# Reading a predicted interface on PatD, one design at a time

The target is the heterocyst frequency control protein PatD from Cyanobacteriota.

Target sequence: MIFAIAAVTSAMSTAVQAFQSHLSTVSDLCQRANPNPRDLQGHFLTVQQLFQQQILPLGTDDAPNGPNLQPVLTEMSRTLRLIAMDVAFLQTARQPHTRHQRQHQMLTKLTQLEAFTTNLQQTLSQGQG

Starting binder sequence: DDDDELVWMARAAARQFFWAISGGEFDEEERREFEEFLENLSENDDLRRLFRKALREIEEKES

A model of the two together, with the target as the first chain:
Amino acid sequence: MIFAIAAVTSAMSTAVQAFQSHLSTVSDLCQRANPNPRDLQGHFLTVQQLFQQQILPLGTDDAPNGPNLQPVLTEMSRTLRLIAMDVAFLQTARQPHTRHQRQHQMLTKLTQLEAFTTNLQQTLSQGQG
Amino acid sequence: DDDDELVWMARAAARQFFWAISGGEFDEEERREFEEFLENLSENDDLRRLFRKALREIEEKES
């Protein structure tokens, strides 16, 4: 039991670290004046896939400490929905001023998501002792 | 070549839009962002048509 719990906790922390790494890449792209739209889409799709496959399951009833993680996972999910709309906008907007404004709005949300991800990591560490 | 780019733009946007709407009902902020996207999209008839086609294809695949 103890050995299995430690292995699950290590895998959960690794998933959060992978999510943080890809999120940082999206943030770096968003800070560029003219990010390549295919790179932005591809890296953000990876963030979305990791969230659905690796991060959201951390909060299920089957997972250790799942209910305690639900509040932050809910905030992360909402933030990701808003960022997805920013990405969709950036793929279709043609005016440079409009794109630049949306990039700033997106970056604000990415910063919030990075903060929530740090909170998730800290909660995982504290819950497992 | 330009047509291929519009198709890609439409498909990329439709994937993000579908992901966003799959999370349930929008709150006020989410609805505002959604409406801004649709307004931007409506300024280009070809892109709007291709977007609607791409979204339908995604909906059929995911259902």
């Amino acid at each position: 039991m103890i050995f299995a719990i430690a292995a699950v906790t290590s895998a959960m922390s690794t998933a959060v670290q992978a999510f943080q790494s890809h999120l940082s890449t999206v943030s770096d792209l968003c800070q560029r004046a003219n990010p390549n739209p295919r790179d932005l889409q591809g890296h953000f799709l990876t963030v979305q896939q990791l969230f659905q496959q690796q991060i959201l399951p951390l909060g299920t009833d089957d997972a250790p400490n799942g209910p305690n993680l639900q509040p932050v996972l809910t905030e992360m999910s909402r933030t990701l929905r808003l960022i997805a709309m920013d990405v969709a906008f950036l793929q279709t907007a043609r005016q440079p001023h409009t794109r630049h404004q949306r990039q700033h709005q997106m970056l604000t949300k990415l910063t919030q998501l990075e903060a929530f991800t740090t909170n998730l990591q800290q909660t995982l560490s504290q819950g497992q002792g | 070549d330009d047509d291929d780019e519009l198709v890609w733009m439409a498909r990329a946007a439709a994937r993000q839009f579908f992901w966003a709407i799959s999370g349930g009902e929008f709150d006020e902020e989410e609805r505002r962002e959604f409406e801004e996207f649709l307004e931007n999209l409506s300024e280009n008839d070809d892109l709007r048509r291709l977007f609607r086609k791409a979204l339908r294809e995604i909906e059929e695949k995911e259902s």

Every structure and every effect on binding described here is computed, a judgment drawn from how a structure prediction model scored the interface, and none of it is measured.

## Helix 1 and the loop after it

Take the starting design as the reference. Do W19V and G23A, both in helix 1, make the binder stick better to the target?

Result: No, binding is predicted to get far worse, and the reference stays. Trp19 packs against the target's Gln48, Gln52, Leu80, Arg81 and Ala84. Val19 keeps only a faint touch on Gln48, probably because it is too small to cover that patch. Ala23 does gain packing on the target's Arg81, but the design still loses overall.

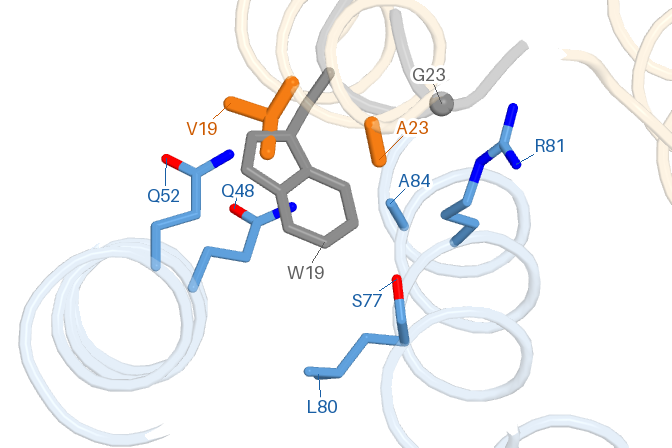
Close-up of W19V and G23A, with old side chains gray, new ones orange and the target's residues, including Gln48, Gln52, Leu80 and Arg81, blue. Here and below, any dashes link polar atoms that lie close in one sampled model; the text counts only contacts that most of the models share.

Give a verdict on W8Y with G23A, again both in helix 1: tighter, looser, or same binding?

Result: Looser, by a large predicted margin, so the reference is unchanged. Trp8 packs on the target's Pro37, Arg38, Gln41 and Gln91, while Tyr8 packs on Arg38 alone. Tyrosine is smaller and more polar than tryptophan, which may explain the lost coverage. G23A is present here too, so the blame can't be assigned to position 8 with certainty.

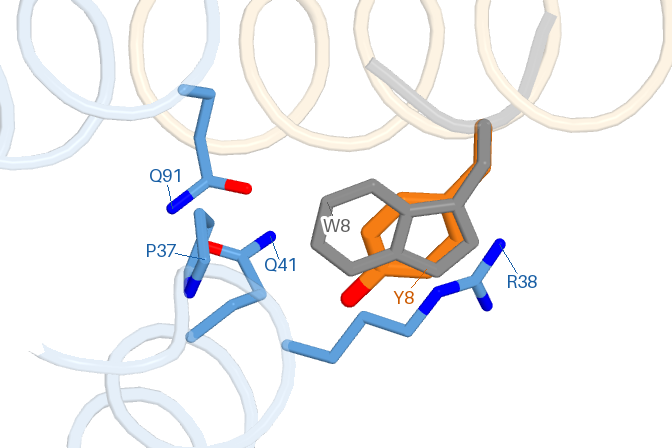
Close-up of W8Y with the target's Pro37, Arg38, Gln41 and Gln91.

A20V is in helix 1 and D27E in the loop that follows. Is this pair neutral as far as binding goes?

Result: No, it's predicted to be detrimental, and the reference holds. Val20 keeps its backbone hydrogen bond to the target's Arg81 and adds packing on Ala84. Glu27, however, hardly reaches the target's Arg78, where Asp27 forms a salt bridge. The charge is the same, so the longer side chain may simply not suit this spot. The binder's Gln16, Phe37 and Asn40 each lose a contact as well.

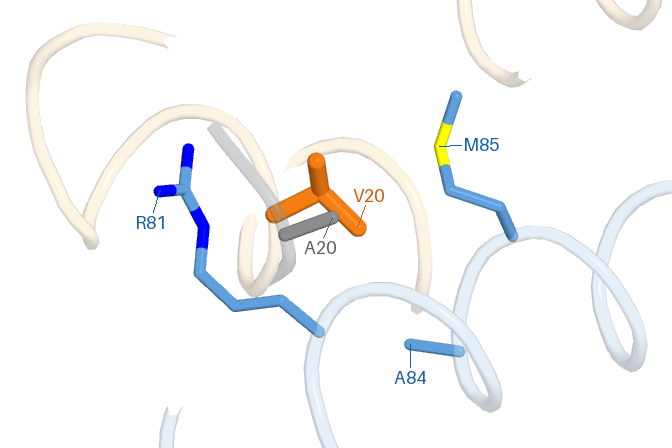
Close-up of A20V with the target's Arg81, Ala84 and Met85.

Would Q16W and G23D, both in helix 1, make the binder better?

Result: Probably not; the design looks far worse in the prediction, and the reference stays. Gln16 hydrogen-bonds to the target's Gln41 and Gln48 and packs on Gln41, Phe44, Ala84, Val87 and Ala88. The new design has no reliable predicted placement, so its contacts can't be read. Tryptophan may be too bulky for this site, but G23D could also be responsible.

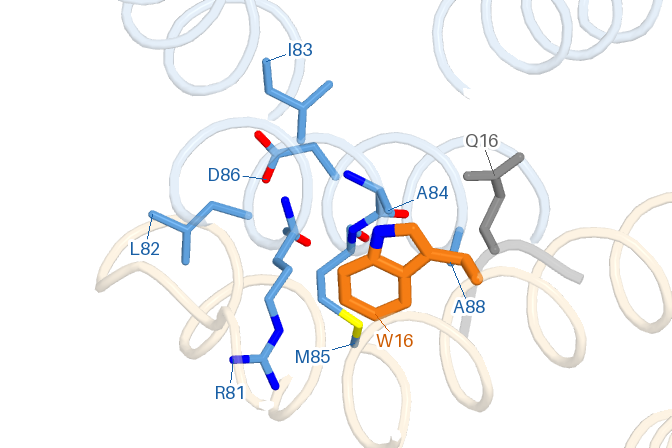
Close-up of Q16W, laid onto the earlier design's pose, with target residues including Ala84, Met85 and Ala88.

Now A13P and F17K, also in helix 1: do they help or hurt?

Result: They hurt, with a large predicted loss, and the reference remains. Ala13 packs on the target's Ala88 and Phe17 on its Met85. The model again finds no dependable placement for the changed binder. Proline often disrupts a helix, which is one plausible cause; the design doesn't separate it from the added charge of Lys17.

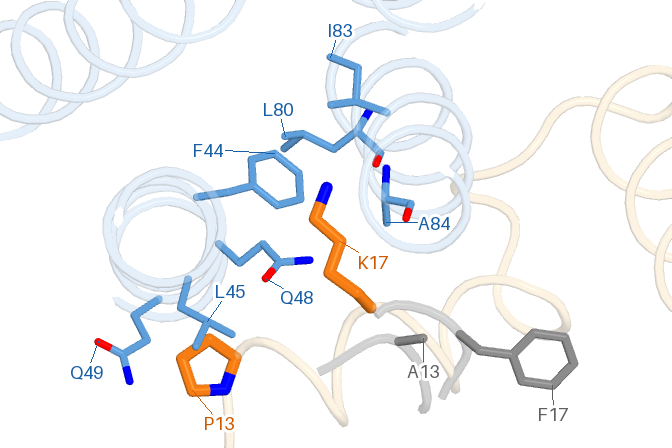
Close-up of F17K and A13P, laid onto the earlier design's pose, with target residues including Phe44, Leu45 and Ala84.

## The end of helix 2 and the loop beyond

E5Y is near the start of helix 1 and N40L near the end of helix 2. Relative to the reference, is this variant a tighter or a looser binder of the target?

Result: Looser, according to the prediction, so nothing is carried forward. Glu5 forms a salt bridge with the target's Arg38, and Tyr5 only grazes that residue and Pro37. Leu40 packs on the target's Phe89, Thr92 and Ala93, but gives up the hydrogen bond Asn40 makes to Thr92. Losing the negative charge opposite Arg38 is a likely contributor.

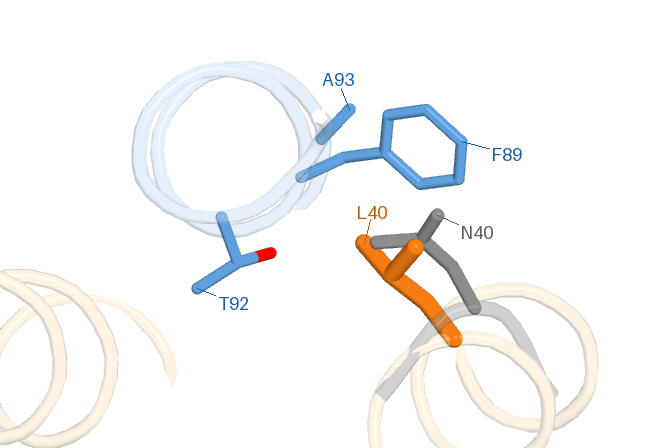
Close-up of N40L with the target's Phe89, Thr92 and Ala93.

D1S sits at the binder's flexible start and N44Q in the loop after helix 2. Do they make the binder stick better to the target?

Result: Yes, binding is predicted to improve, and both mutations are carried into a new reference. Asn44 only brushes the target's Arg94. Gln44 packs on Arg94, hydrogen-bonds to it, and hydrogen-bonds to the backbone of Thr92. Its longer polar side chain probably helps it reach them. Position 1 has no steady contact before or after, so the contacts point toward Gln44 without proving its role.

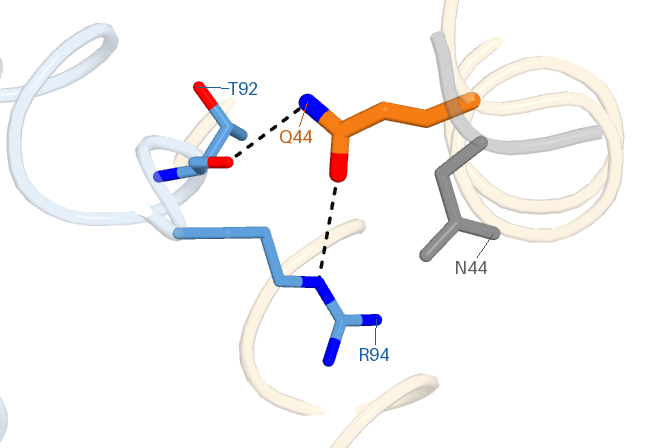
Close-up of N44Q with the target's Thr92 and Arg94.

Give a verdict on N40F, at the end of helix 2, with D45P, at the start of helix 3: tighter, looser, or same binding?

Result: Tighter, as modelled, and this pair joins the reference. Asn40 packs on the target's Phe89; Phe40 covers Phe89, Thr92 and Ala93, as expected of a larger, hydrophobic side chain. The binder's Met9 regains packing on Thr92, while Gln44 loses its bond to that residue's backbone. Position 45 touches nothing steadily in either form, and its share of the gain is unknown.

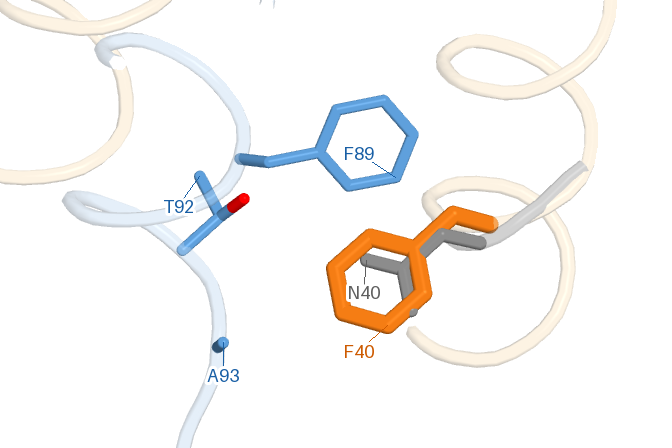
Close-up of N40F with the target's Phe89, Thr92 and Ala93.

## The middle of helix 2

Are E29D and F34I, both in helix 2, neutral changes as far as binding goes?

Result: Yes, neutral in the prediction, and the reference is kept. Asp29 retains the salt bridge with the target's Arg78 but loses packing on Leu82. Ile34 still packs on Met85, as Phe34 does. Keeping the charge at one position and a hydrophobic side chain at the other probably preserves what matters.

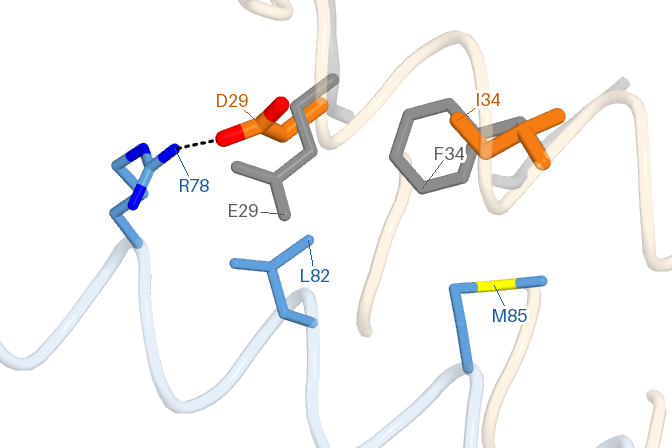
Close-up of E29D and F34I with the target's Arg78, Leu82 and Met85.

Would E5Q, in helix 1, and F37R, in helix 2, make the binder better?

Result: Probably not; binding looks far worse in the model, and the reference stands. Phe37 packs on the target's Met85, Ala88 and Phe89. Arg37 keeps only Phe89 among these, and although it gains a salt bridge with Asp86, it lies close to the like-charged Arg102. Gln5 also loses the salt bridge to Arg38. A charged side chain probably suits the hydrophobic patch poorly, though E5Q may add to the damage.

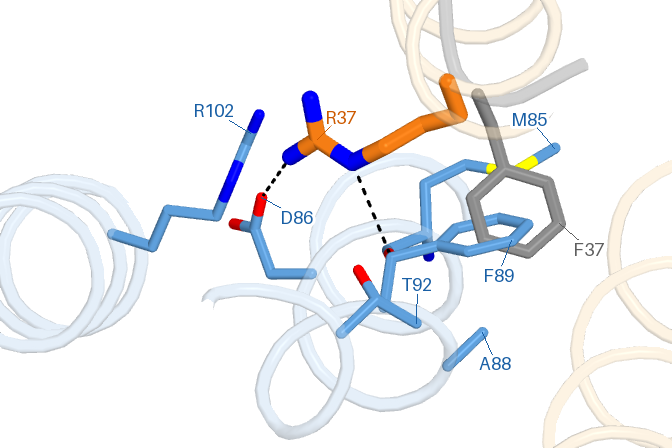
Close-up of F37R with target residues including Met85, Asp86, Phe89 and Arg102.

Do D27S, in the first loop, and E33R, in helix 2, help or hurt?

Result: They hurt, on the computed evidence, and the reference stays. Ser27 has no steady contact, so the salt bridge to the target's Arg78 is gone. Glu33 forms a salt bridge with Arg102; Arg33 swaps it for one with Asp86 and comes near the positively charged Lys109. Removing negative charge from an arginine-rich surface is a reasonable explanation for the loss.

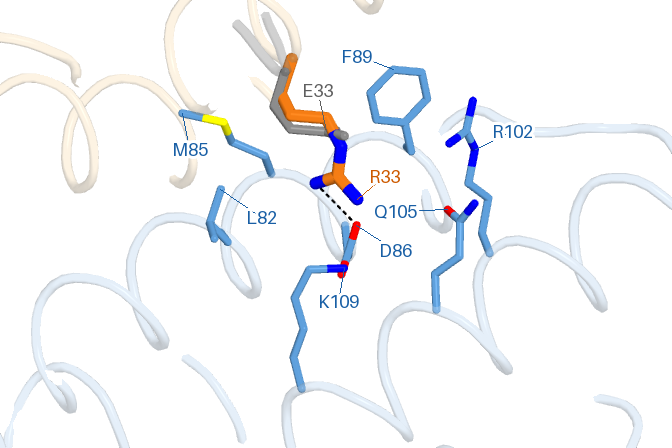
Close-up of E33R with target residues including Asp86, Arg102 and Lys109.

## Helices 1 and 2 together

Relative to the reference, is the variant with W19F, in helix 1, and F40K, in helix 2, a tighter or a looser binder of the target?

Result: Neither; predicted affinity matches the reference, which is retained. Phe19 packs on the same target residues as Trp19: Gln48, Gln52, Leu80 and Arg81. Lys40 keeps packing on Phe89 but loses Thr92 and Ala93. The large aromatic side chain at 19 seems to be enough, and the contacts don't show why the loss at 40 costs so little.

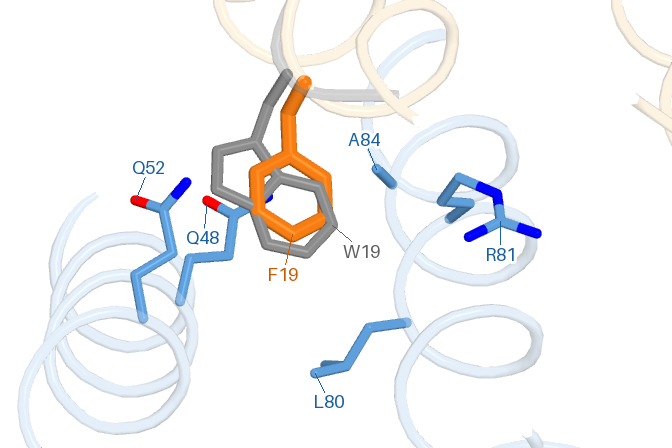
Close-up of W19F with the target's Gln48, Gln52, Leu80, Arg81 and Ala84.

Do R15Q, in helix 1, and F37A, in helix 2, make the binder stick better to the target?

Result: No, the prediction is far worse, and the reference is unchanged. Gln15 still packs on the target's Leu45 and even gains a hydrogen bond to Gln41. Ala37, by contrast, barely meets Met85 and Phe89 and loses Ala88. The small side chain probably leaves much of that hydrophobic patch uncovered.

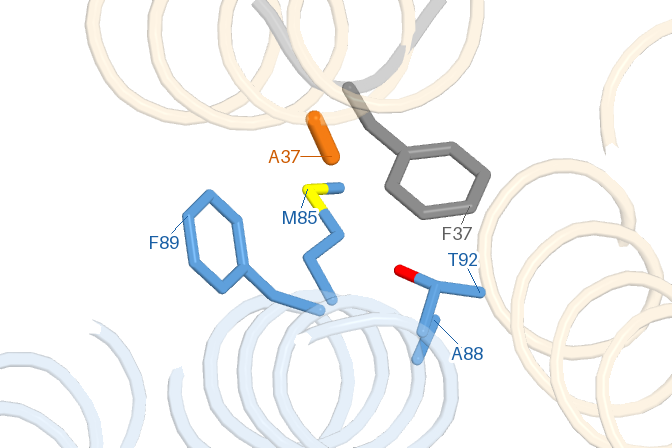
Close-up of F37A with the target's Met85, Ala88, Phe89 and Thr92.

Give a verdict on W8F with W19F, two mutations in helix 1: tighter, looser, or same binding?

Result: Same, as far as the model can tell, so the reference remains. Phe8 holds on to the target's Pro37 and Arg38 but drops Gln41 and Gln91. Phe19 keeps every contact of Trp19 and adds Ala84. Phenylalanine is smaller than tryptophan, yet still aromatic and hydrophobic, which is apparently sufficient at both sites.

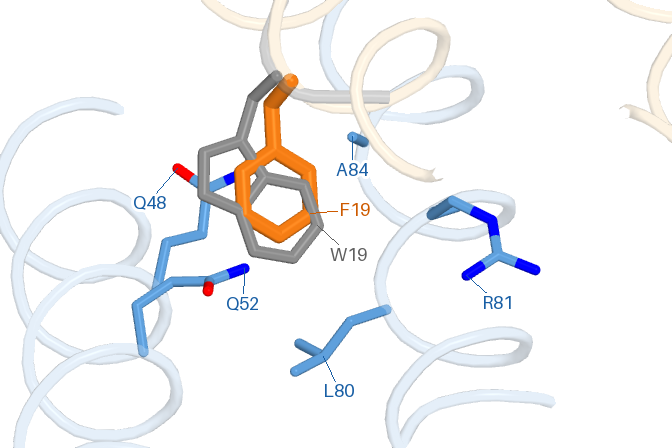
Close-up of W19F with the target's Gln48, Gln52, Leu80, Arg81 and Ala84.

Are R15M and Q16N, neighbors in helix 1, neutral as far as binding goes?

Result: No, they're predicted to be detrimental, and the reference holds. Met15 has only slight contact with the target's Gln41 and Leu45, whereas Arg15 packs on Leu45. Asn16 keeps the hydrogen bonds to Gln41 and Gln48 but no longer packs on Ala88, perhaps because it is shorter. The two effects can't be separated.

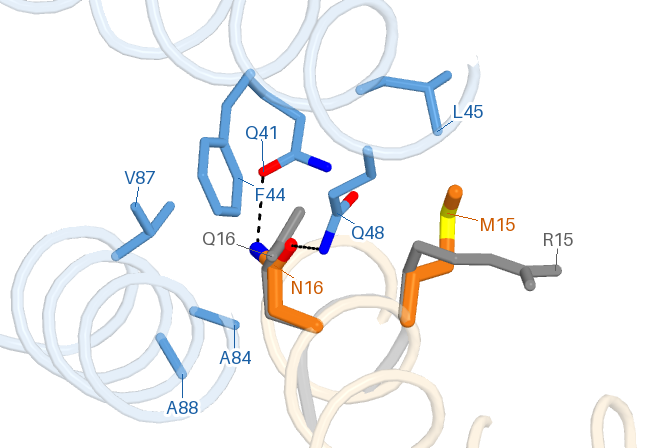
Close-up of Q16N and R15M with target residues including Gln41, Leu45, Gln48 and Ala88.

Would A12R, in helix 1, and E30Y, in helix 2, make the binder better?

Result: Probably not; it looks far worse in the prediction, and the reference stays. Arg12 keeps the contacts of Ala12 and adds a hydrogen bond to the target's Gln91. Tyr30 hydrogen-bonds to Arg81, but the uncharged side chain can't replace Glu30's salt bridge there. Elsewhere, Glu5 loses its salt bridge with Arg38, and Trp8 loses Pro37 and Gln41. Either mutation could contribute.

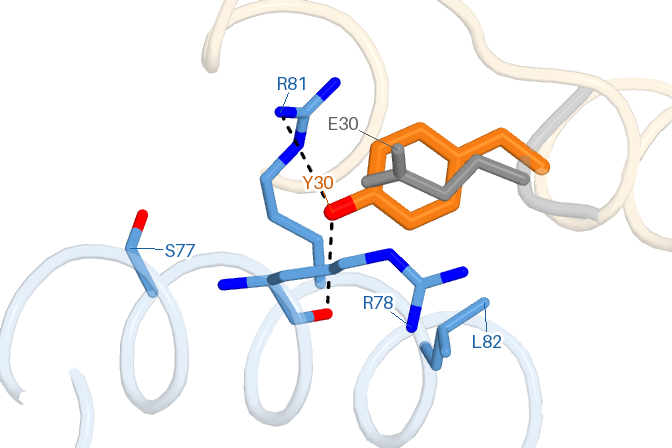
Close-up of E30Y with the target's Ser77, Arg78, Arg81 and Leu82.

Do F37V and L41K, both in helix 2, help or hurt?

Result: They hurt, with a large predicted loss, and the reference is kept. Val37 packs on the target's Phe89 but misses Met85 and Ala88. Leu41 packs on Thr92, while Lys41 finds no steady partner. Valine is hydrophobic but smaller than phenylalanine, so it probably covers too little, with L41K a possible second cause.

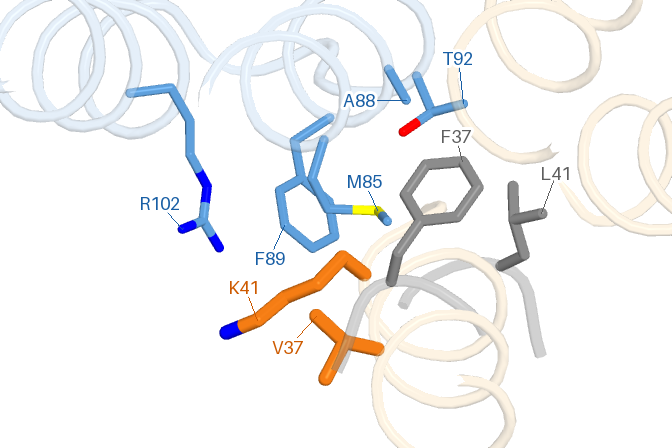
Close-up of F37V and L41K with the target's Met85, Ala88, Phe89, Thr92 and Arg102.

## The final design

The last reference is the overall best: the starting design plus D1S, N44Q, N40F and D45P. It is predicted to bind far better than the start.

Final binder sequence: SDDDELVWMARAAARQFFWAISGGEFDEEERREFEEFLEFLSEQPDLRRLFRKALREIEEKES

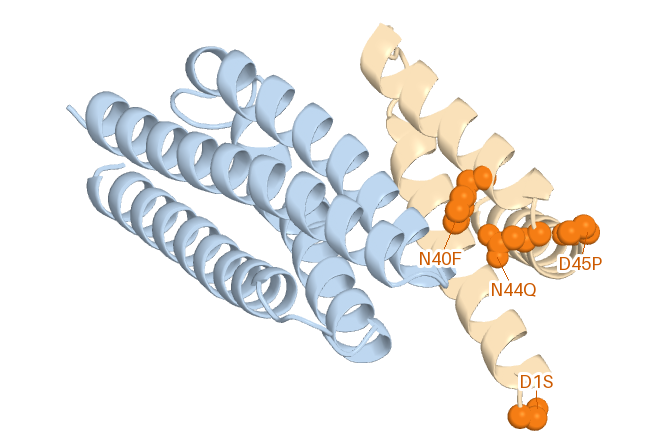
The whole final complex, with the target pale blue, the binder pale orange and the side chains that differ from the start shown as orange spheres.

## What this target wants from a binder

The predictions favor a hydrophobic core framed by negative charge. Phe37 is the clearest position: arginine, alanine and valine all came with large predicted losses, though never alone. It covers the target's Met85, Ala88 and Phe89. Position 34, against Met85, appears to accept phenylalanine or isoleucine.

Positions 8 and 19 want large hydrophobic aromatics. Phenylalanine is tolerated at both, while Tyr8 and Val19 appeared in losing designs. Those designs shared G23A, so keeping Gly23 is prudent, though its role is unresolved. Gln16 is also worth keeping for its polar and packing contacts.

Around this core, acidic side chains at 5, 27, 30 and 33 face the target's Arg38, Arg78, Arg81 and Arg102. Every design that altered one of these was predicted to lose, always with another mutation present. At 29, aspartate seems able to replace glutamate.

At the edge, Gln44 and Phe40 arrived in improved designs, but neither was isolated, and Lys40 later proved neutral alongside W19F. Treat both as promising rather than essential. The predictions advise against shrinking or charging position 37, removing acids that face arginines, and placing proline or lysine within the packed face of helix 1.